# A nanobody against a DUF1801 domain-containing protein

Target, a DUF1801 domain-containing protein from an Ignavibacteria bacterium: METKTTTIDQYLKTVDADKRRVLEDIRSSIRALVPDAVECINYGVPTFKLNGKNLIHFAAAKNHCSLFPGPGAIAAFSEELTAFATSKGTIRFTVESPLPKSLVRKIVKHLVEKTSSRA

Starting nanobody: QVQLVEYGGGSVQAGGYLRLSCVASGSTSSILYNGWYRQAPGKERELVASILIFGSTEYADSVKGRFTISRDNAKNTVYLQMNSLKPEDTAVYYCAAVTTSNFDIPYWGQGTQVTVSS

Here is the predicted structure of the unmutated complex.
């Protein structure tokens, strides 16, 4: 069944309530930390852009949620991520074991510096 | 790095069918999105169908009900079943992939020609 979503609000309405709550917490943290970031859906996935470039993505799956900060961020925070399943570009978490707010904030700050990256 | 190769293009009469396949190799475990795009002469490349690794699909209005995108994860292959073909479907069809390591730059195949004669 085909579903078209064009905003993060529309995307999150399709997500189970428990996952929606956890992803909304992440969304709110990003909006607070990076007020200039713009929300969109990029390749079907909730996305924040900063200065026209992708900053970070997230999604819900059947049995987990994912944050997509890219492989550089995962490498940079490998010690803090030992409790979470990771792969190239992806951090998996669950409603029962969400990413700590402080870790999300650190990852986002790292990505903001990278997105401004000509420095 | 991801490499994509399209197969299955060719010529068919209107009302016919074709099945395209796109075989991915390289770092395929990071693919989040696959898309089929097409470009007719003198026109912009347009999305035909897409599929996310989580299962959701999207279709251009012009192909809804006639085309079906699917993915075989074991073979790293994405298919486009094209039924009830029309001359307007004539184009070069391109496979695209987007990875979780870089959402900015899709990987593209070389394209395969589909020609639908009346």
């Amino acid at each position: 069944m085909e579903t078209k979503t064009t905003t993060i609000d529309q995307y999150l309405k399709t997500v189970d309530a428990d996952k929606r709550r956890v992803l909304e917490d992440i969304r709110s943290s990003i909006r607070a930390l990076v007020p200039d970031a713009v929300e969109c859906i990029n390749y079907g996935v909730p996305t924040f852009k900063l200065n026209g470039k992708n900053l970070i993505h997230f999604a819900a799956a059947k049995n987990h949620c994912s944050l997509f900060p890219g492989p550089g961020a995962i490498a940079a925070f490998s010690e803090e991520l030992t409790a979470f399943a990771t792969s190239k570009g992806t951090i998996r978490f669950t409603v029962e074991s969400p990413l700590p707010k402080s870790l999300v904030r650190k990852i986002v700050k790292h990505l903001v510096e990278k997105t401004s990256s000509r420095a | 790095q991801v490499q994509l190769v399209e197969y299955g293009g060719g010529s068919v009469q209107a009302g016919g069918y074709l099945r395209l396949s796109c075989v991915a190799s390289g770092s395929t475990s990071s693919i989040l999105y696959n898309g089929w795009y097409r470009q007719a002469p003198g026109k912009e490349r347009e999305l035909v169908a897409s599929i996310l690794i989580f299962g959701s699909t999207e279709y251009a209005d012009s192909v809804k009900g006639r085309f079906t995108i699917s993915r075989d994860n074991a073979k790293n292959t994405v298919y486009l079943q094209m039924n009830s073909l029309k001359p307007e479907d004539t184009a070069v069809y391109y496979c695209a992939a987007v990875t979780t390591s870089n959402f900015d730059i899709p990987y593209w195949g070389q394209g395969t020609q589909v020609t639908v004669s009346s």

The site combined the target's strand residues V45, N54, H57, A59 and F68 with loop residues, notably Y43 and K88 to T90, and the helical P71. All structures and binding outcomes here were predicted computationally, and none was measured. Numbering is sequential along each chain and follows no antibody scheme.

Initially, binder Y33 in CDR1 and V98 and P106 in CDR3 gathered around target Y43. Binder L32, L52, F54 and F103 covered the largely hydrophobic surface around target V45 and F68. Binder T100 and D104 hydrogen-bonded to the target's K88 backbone and N54, respectively, and framework K64 formed a salt bridge with target E2. Each mutant was compared with its parent, the best design up to that point.

## 1. V98I, S101D, F103I

The CDR3 mutations V98I, S101D and F103I gave a large predicted loss. In the parent, V98 met target Y43, S101 met P71, and F103 lay against V45, H57 and F68. The mutant could not be placed reliably on the target. Losing the broad aromatic ring was a plausible cause, although a new charge beside nonpolar P71 may also have mattered.

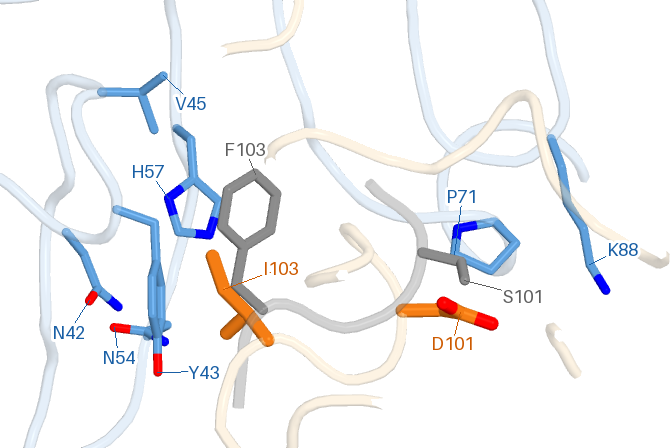
F103I and S101D near target V45, H57 and P71, with old side chains gray, new ones orange and target residues blue. These views use one predicted model apiece and draw its polar contacts as dashes; the text counts only contacts that most of the models share.

## 2. L32T, Y33D, Y59D

With L32T, Y33D and Y59D, computed binding went down sharply. Binder L32 had touched target V45 and F68, and Y33 had rested against Y43, while binder Y59 had no stable partner. No dependable complex emerged, perhaps because smaller, polar side chains covered these hydrophobic groups poorly.

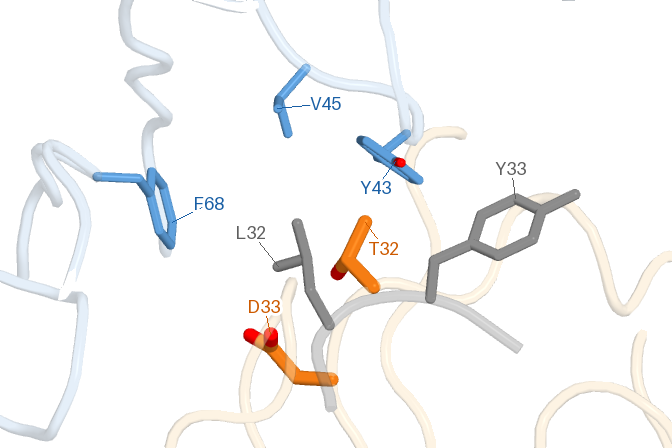
L32T and Y33D beside target Y43, V45 and F68.

## 3. L52Q, S101V, F103Q

The combination of L52Q, S101V and F103Q was predicted to be strongly deleterious. Binder Q103 hydrogen-bonded to target H57 and, through backbone, to N54, but lacked the ring's contacts with V45 and F68. Binder Q52 only grazed target G44 and V45, and V101 met K88 instead of P71. The nanobody shifted, separating its L32 from V45 and its D104 from N54. The new hydrogen bonds apparently could not repay the lost packing.

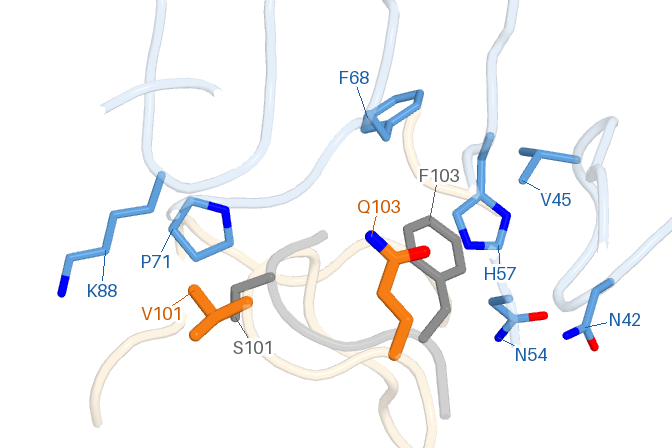
F103Q and S101V among target N54, H57, F68 and K88.

## 4. S27R, Y33S, Y59N

A large predicted loss followed S27R, Y33S and Y59N. Of the original residues, only Y33 had a substantial contact, with target Y43; S27 had merely brushed target K88. The mutant's placement was uncertain, but serine's inability to replace an aromatic surface offered a simple explanation.

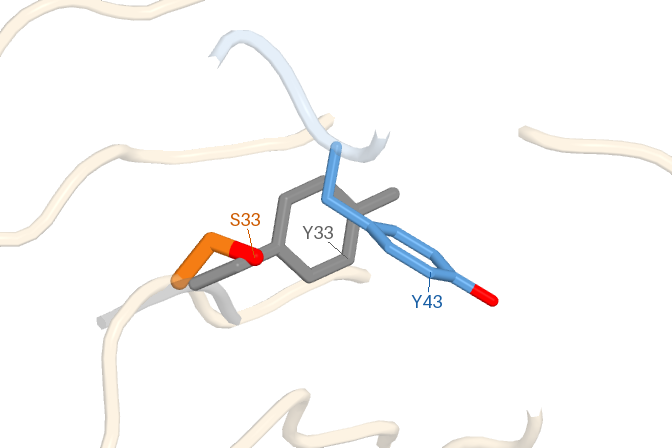
Y33S beside target Y43, with the mutant overlaid on the parent's pose.

## 5. L32I, Y33R, Y59V

Computed binding fell steeply with L32I, Y33R and Y59V. Isoleucine moved the side-chain branch at a position that had faced target V45 and F68, and arginine substituted a flexible, charged chain for the ring against Y43. Either could have spoiled the fit, and no reliable binding geometry remained to examine.

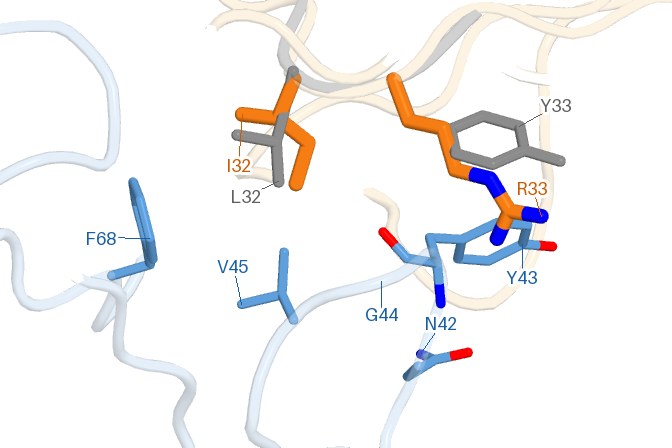
Y33R and L32I superimposed on the parent's pose, near target Y43, V45 and F68.

## 6. T100L, S101V, F103H

The mutant carrying T100L, S101V and F103H showed a large predicted loss. Binder T100 had fitted against target F68 and G89 while bonding to the K88 backbone. Leucine lacked its hydroxyl, and histidine at 103 offered a smaller, more polar ring. Both changes may have contributed to the lack of a well-defined complex.

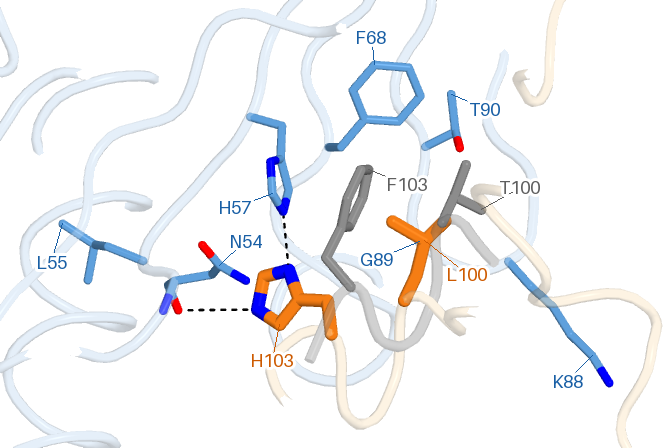
F103H and T100L near target H57, F68, K88 and G89.

## 7. S101T, P106I

Together, S101T and P106I produced a predicted gain, and this mutant became the parent. Binder T101 kept the contact with target P71 and also reached K88, while I106 retained proline's contact with Y43. Threonine's extra methyl group may have improved packing while preserving a hydroxyl, but its effect could not be separated from that of P106I.

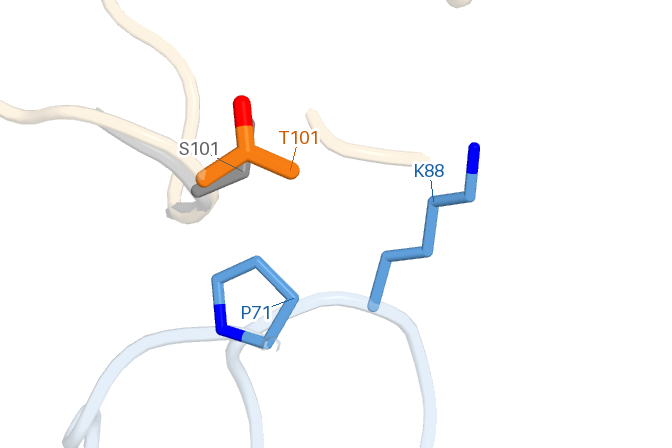
S101T with target P71 and K88.

## 8. Y33F, Y59V

The pair Y33F and Y59V was predicted to be about neutral, and the parent was retained. Binder F33 met target Y43 as tyrosine had, and position 59 still had no steady partner. The hydroxyl at 33 thus seemed dispensable, and Y59V became an unlikely explanation for the loss in mutant 5.

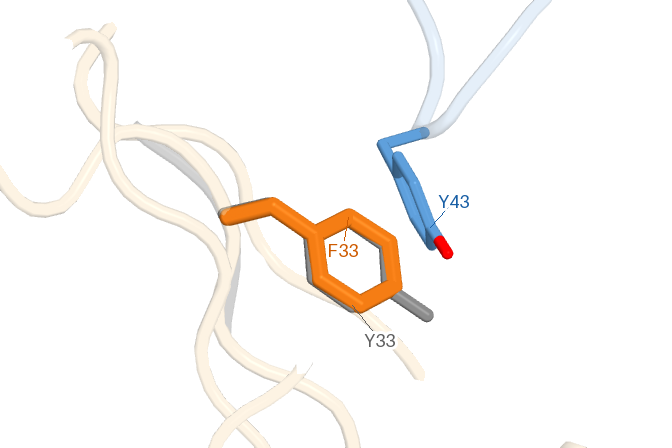
Y33F next to target Y43.

## 9. Y33I, V98L, T101Y

Introducing Y33I, V98L and T101Y sent computed binding far down. Two partners of target Y43 were reshaped, one losing its ring, and a bulky tyrosine replaced the threonine beside P71 and K88. The nanobody found no convincing orientation, suggesting that hydrophobic character was insufficient without a matching shape.

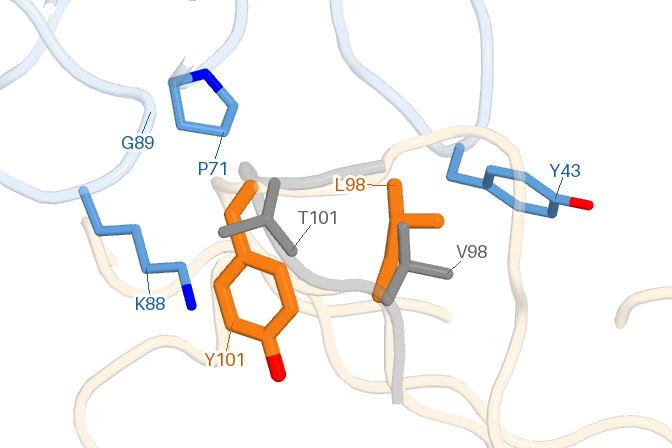
T101Y and V98L near target Y43, P71 and K88.

## 10. Y33W, T100H, F103W

The set Y33W, T100H and F103W was predicted to be beneficial and was carried forward. Binder W33 stayed on target Y43, and W103 on V45, H57 and F68. Binder H100 kept target F68 and G89, added T90, and bonded to the backbone of G89 instead of K88. The larger rings may have covered the site more fully, outweighing the contacts that binder L32 lost with V45 and L52 lost with G44.

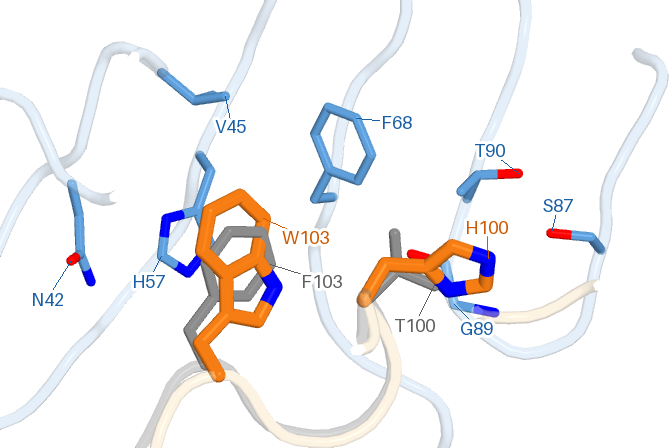
F103W and T100H among target V45, H57, F68, G89 and T90.

## 11. F54K, V98W, W103M

The mutations F54K, V98W and W103M brought a large predicted loss. Binder F54 had covered target A59, A61 and F68, so two rings serving the hydrophobic patch disappeared at once, one giving way to a charge. Tryptophan at 98 may also have crowded target Y43, though the mutant's position was too uncertain to tell.

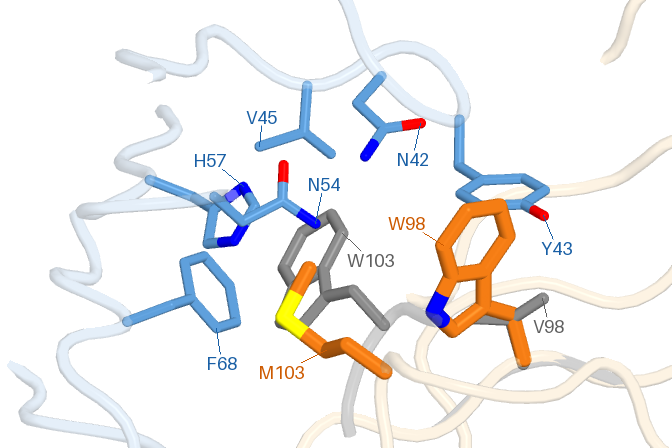
W103M and V98W overlaid on the parent's pose, near target Y43, V45, H57 and F68.

## 12. L32Y, L52I, T101L

Computed binding dropped markedly with L32Y, L52I and T101L. Binder Y32 added a contact with target V45, but I52 withdrew from V45, and L101 kept K88 while losing P71. Elsewhere, binder F54 left target F68, and H100 lost its bond to the G89 backbone. The new shapes appeared to disturb neighbouring parts of the interface.

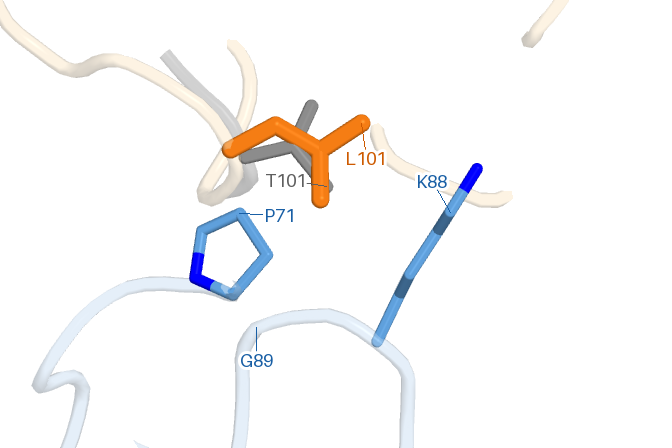
T101L beside target P71, K88 and G89.

## 13. W33F, H100T, W103F

The mutant with W33F, H100T and W103F registered a predicted loss. Binder F33 still met target Y43, but F103 lacked the V45 contact, and T100 gave up T90 and bonded to the K88 backbone again. Binder L32 regained V45, L52 traded V45 for G44, and K64 approached the like-charged target K4. The result supported the larger side chains of mutant 10 as a group.

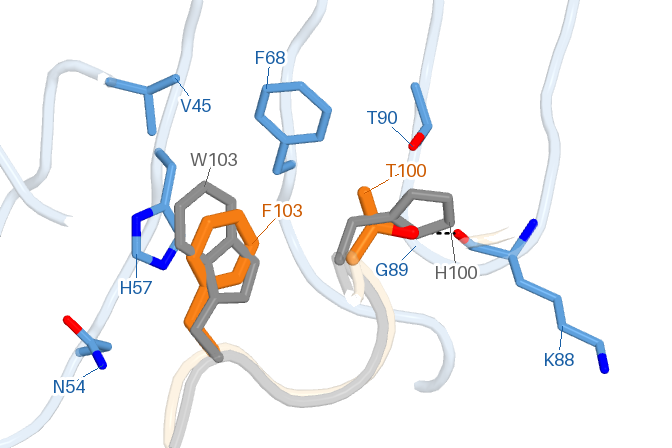
W103F and H100T near target V45, H57, F68, K88 and T90.

## 14. L52F, F54N, V98G

Combining L52F, F54N and V98G was predicted to be highly deleterious. Asparagine replaced the ring over target A59, A61 and F68, glycine removed a side chain from beside Y43, and phenylalanine added bulk near V45. No trustworthy arrangement was found, plausibly because nonpolar contacts were removed in two places.

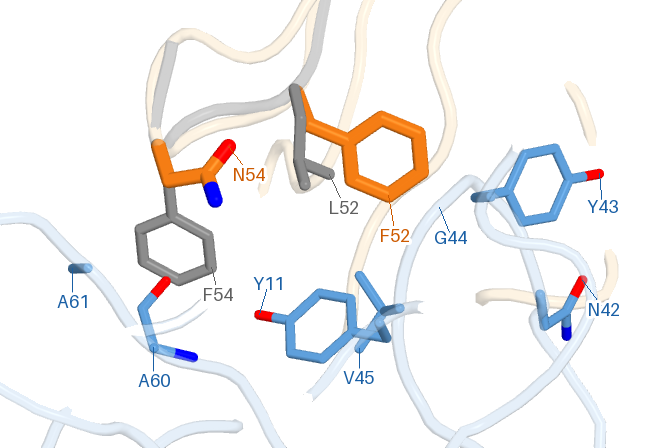
F54N and L52F laid onto the parent's pose, near target Y43, V45, A60 and A61.

## 15. N34R, L52M, T99L

With N34R, L52M and T99L, computed binding went up, and all three were kept. Positions 34 and 99 had no persistent target contact before or after, and M52 only skimmed target Y43 and V45, so direct contacts did not explain the gain. Binder F54 newly reached target A60 and S66 while I106 left Y43, possibly reflecting an indirect adjustment of the loops.

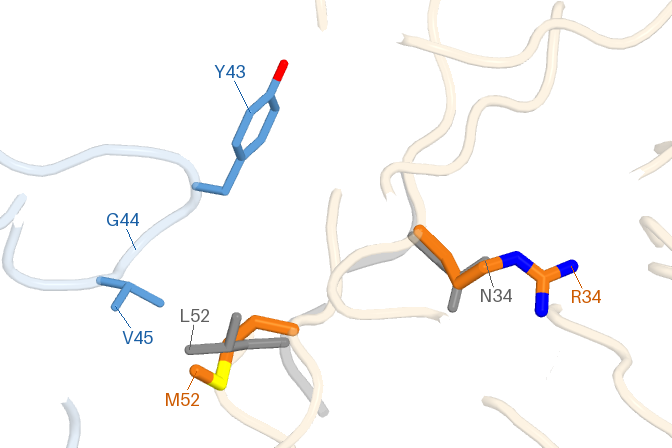
L52M and N34R with target Y43, G44 and V45.

## 16. W33Y, M52L, W103F

The reversions W33Y, M52L and W103F led to a predicted loss. Binder Y33 remained on target Y43, and earlier contacts returned: L52 with target G44 and V45, L32 with V45, and I106 with Y43. However, F103 missed target N42 and Y43, which W103 reached in this parent, and F54 lost A60 and S66. The reach of those two rings may have mattered more than the restored contacts.

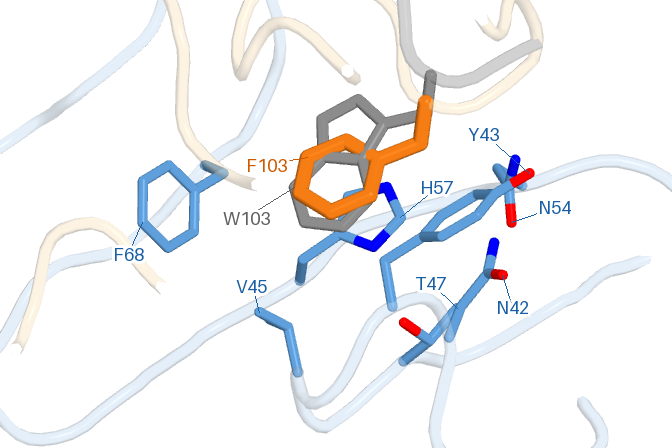
W103F among target N42, Y43, V45, H57 and F68.

## 17. F54D, T101L, W103P

A large predicted loss accompanied F54D, T101L and W103P. Aspartate brought charge to a position facing target A59 to A61, proline could not span the surface that W103 had covered, and leucine enlarged the side chain near P71. Any of these might explain why the complex was no longer clearly defined.

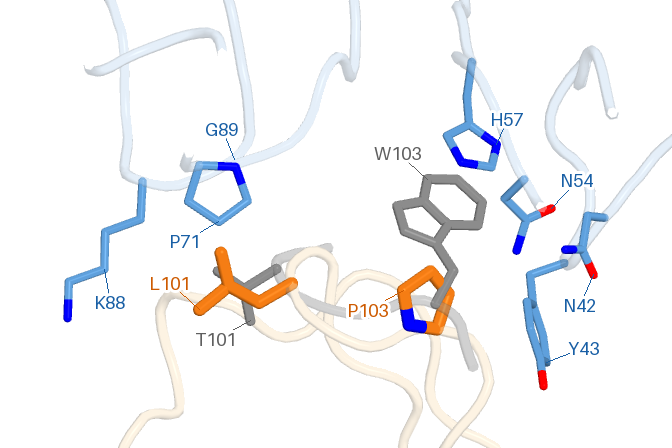
W103P and T101L superimposed on the parent's pose, near target Y43, H57, P71 and K88.

## The final design and what the target favors

Mutant 15 was the best design, carrying Y33W, N34R, L52M, T99L, T100H, S101T, F103W and P106I. It showed a large predicted gain over the start, and its interface was modelled with confidence.

Final nanobody: QVQLVEYGGGSVQAGGYLRLSCVASGSTSSILWRGWYRQAPGKERELVASIMIFGSTEYADSVKGRFTISRDNAKNTVYLQMNSLKPEDTAVYYCAAVLHTNWDIIYWGQGTQVTVSS

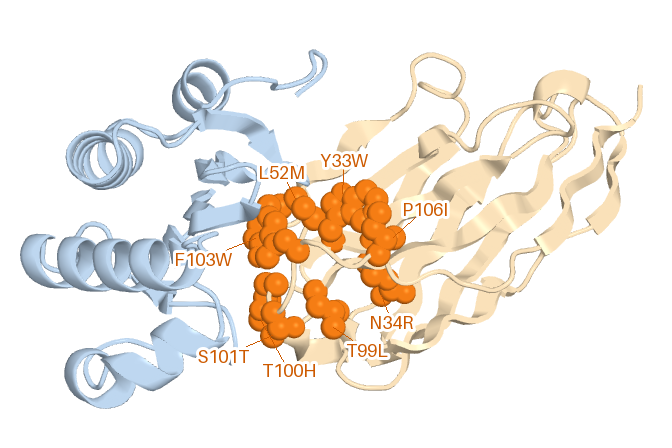
The final complex, with the target pale blue, the binder pale orange and side chains that differ from the start as orange spheres.

The predictions favored broad aromatic coverage of the target's strands: binder W103 across target N42, Y43, V45, H57 and F68, and binder F54 across A59 to A61, S66 and F68. Target Y43 was best served by a ring at binder position 33, supported by aliphatic L32 and V98. Binder H100 suited target F68, G89 and T90, compact T101 suited P71 and K88, and D104, which was never varied, supplied a hydrogen bond to N54.

The predictions disfavored combinations that replaced the rings at 33, 54 or 103 with polar, charged or aliphatic side chains, or that put leucine or tyrosine at 101. Because mutations always came in groups, these individual preferences remained inferences. Together they pointed to large rings on the hydrophobic surface, with closely fitting smaller residues and hydrogen bonds around them.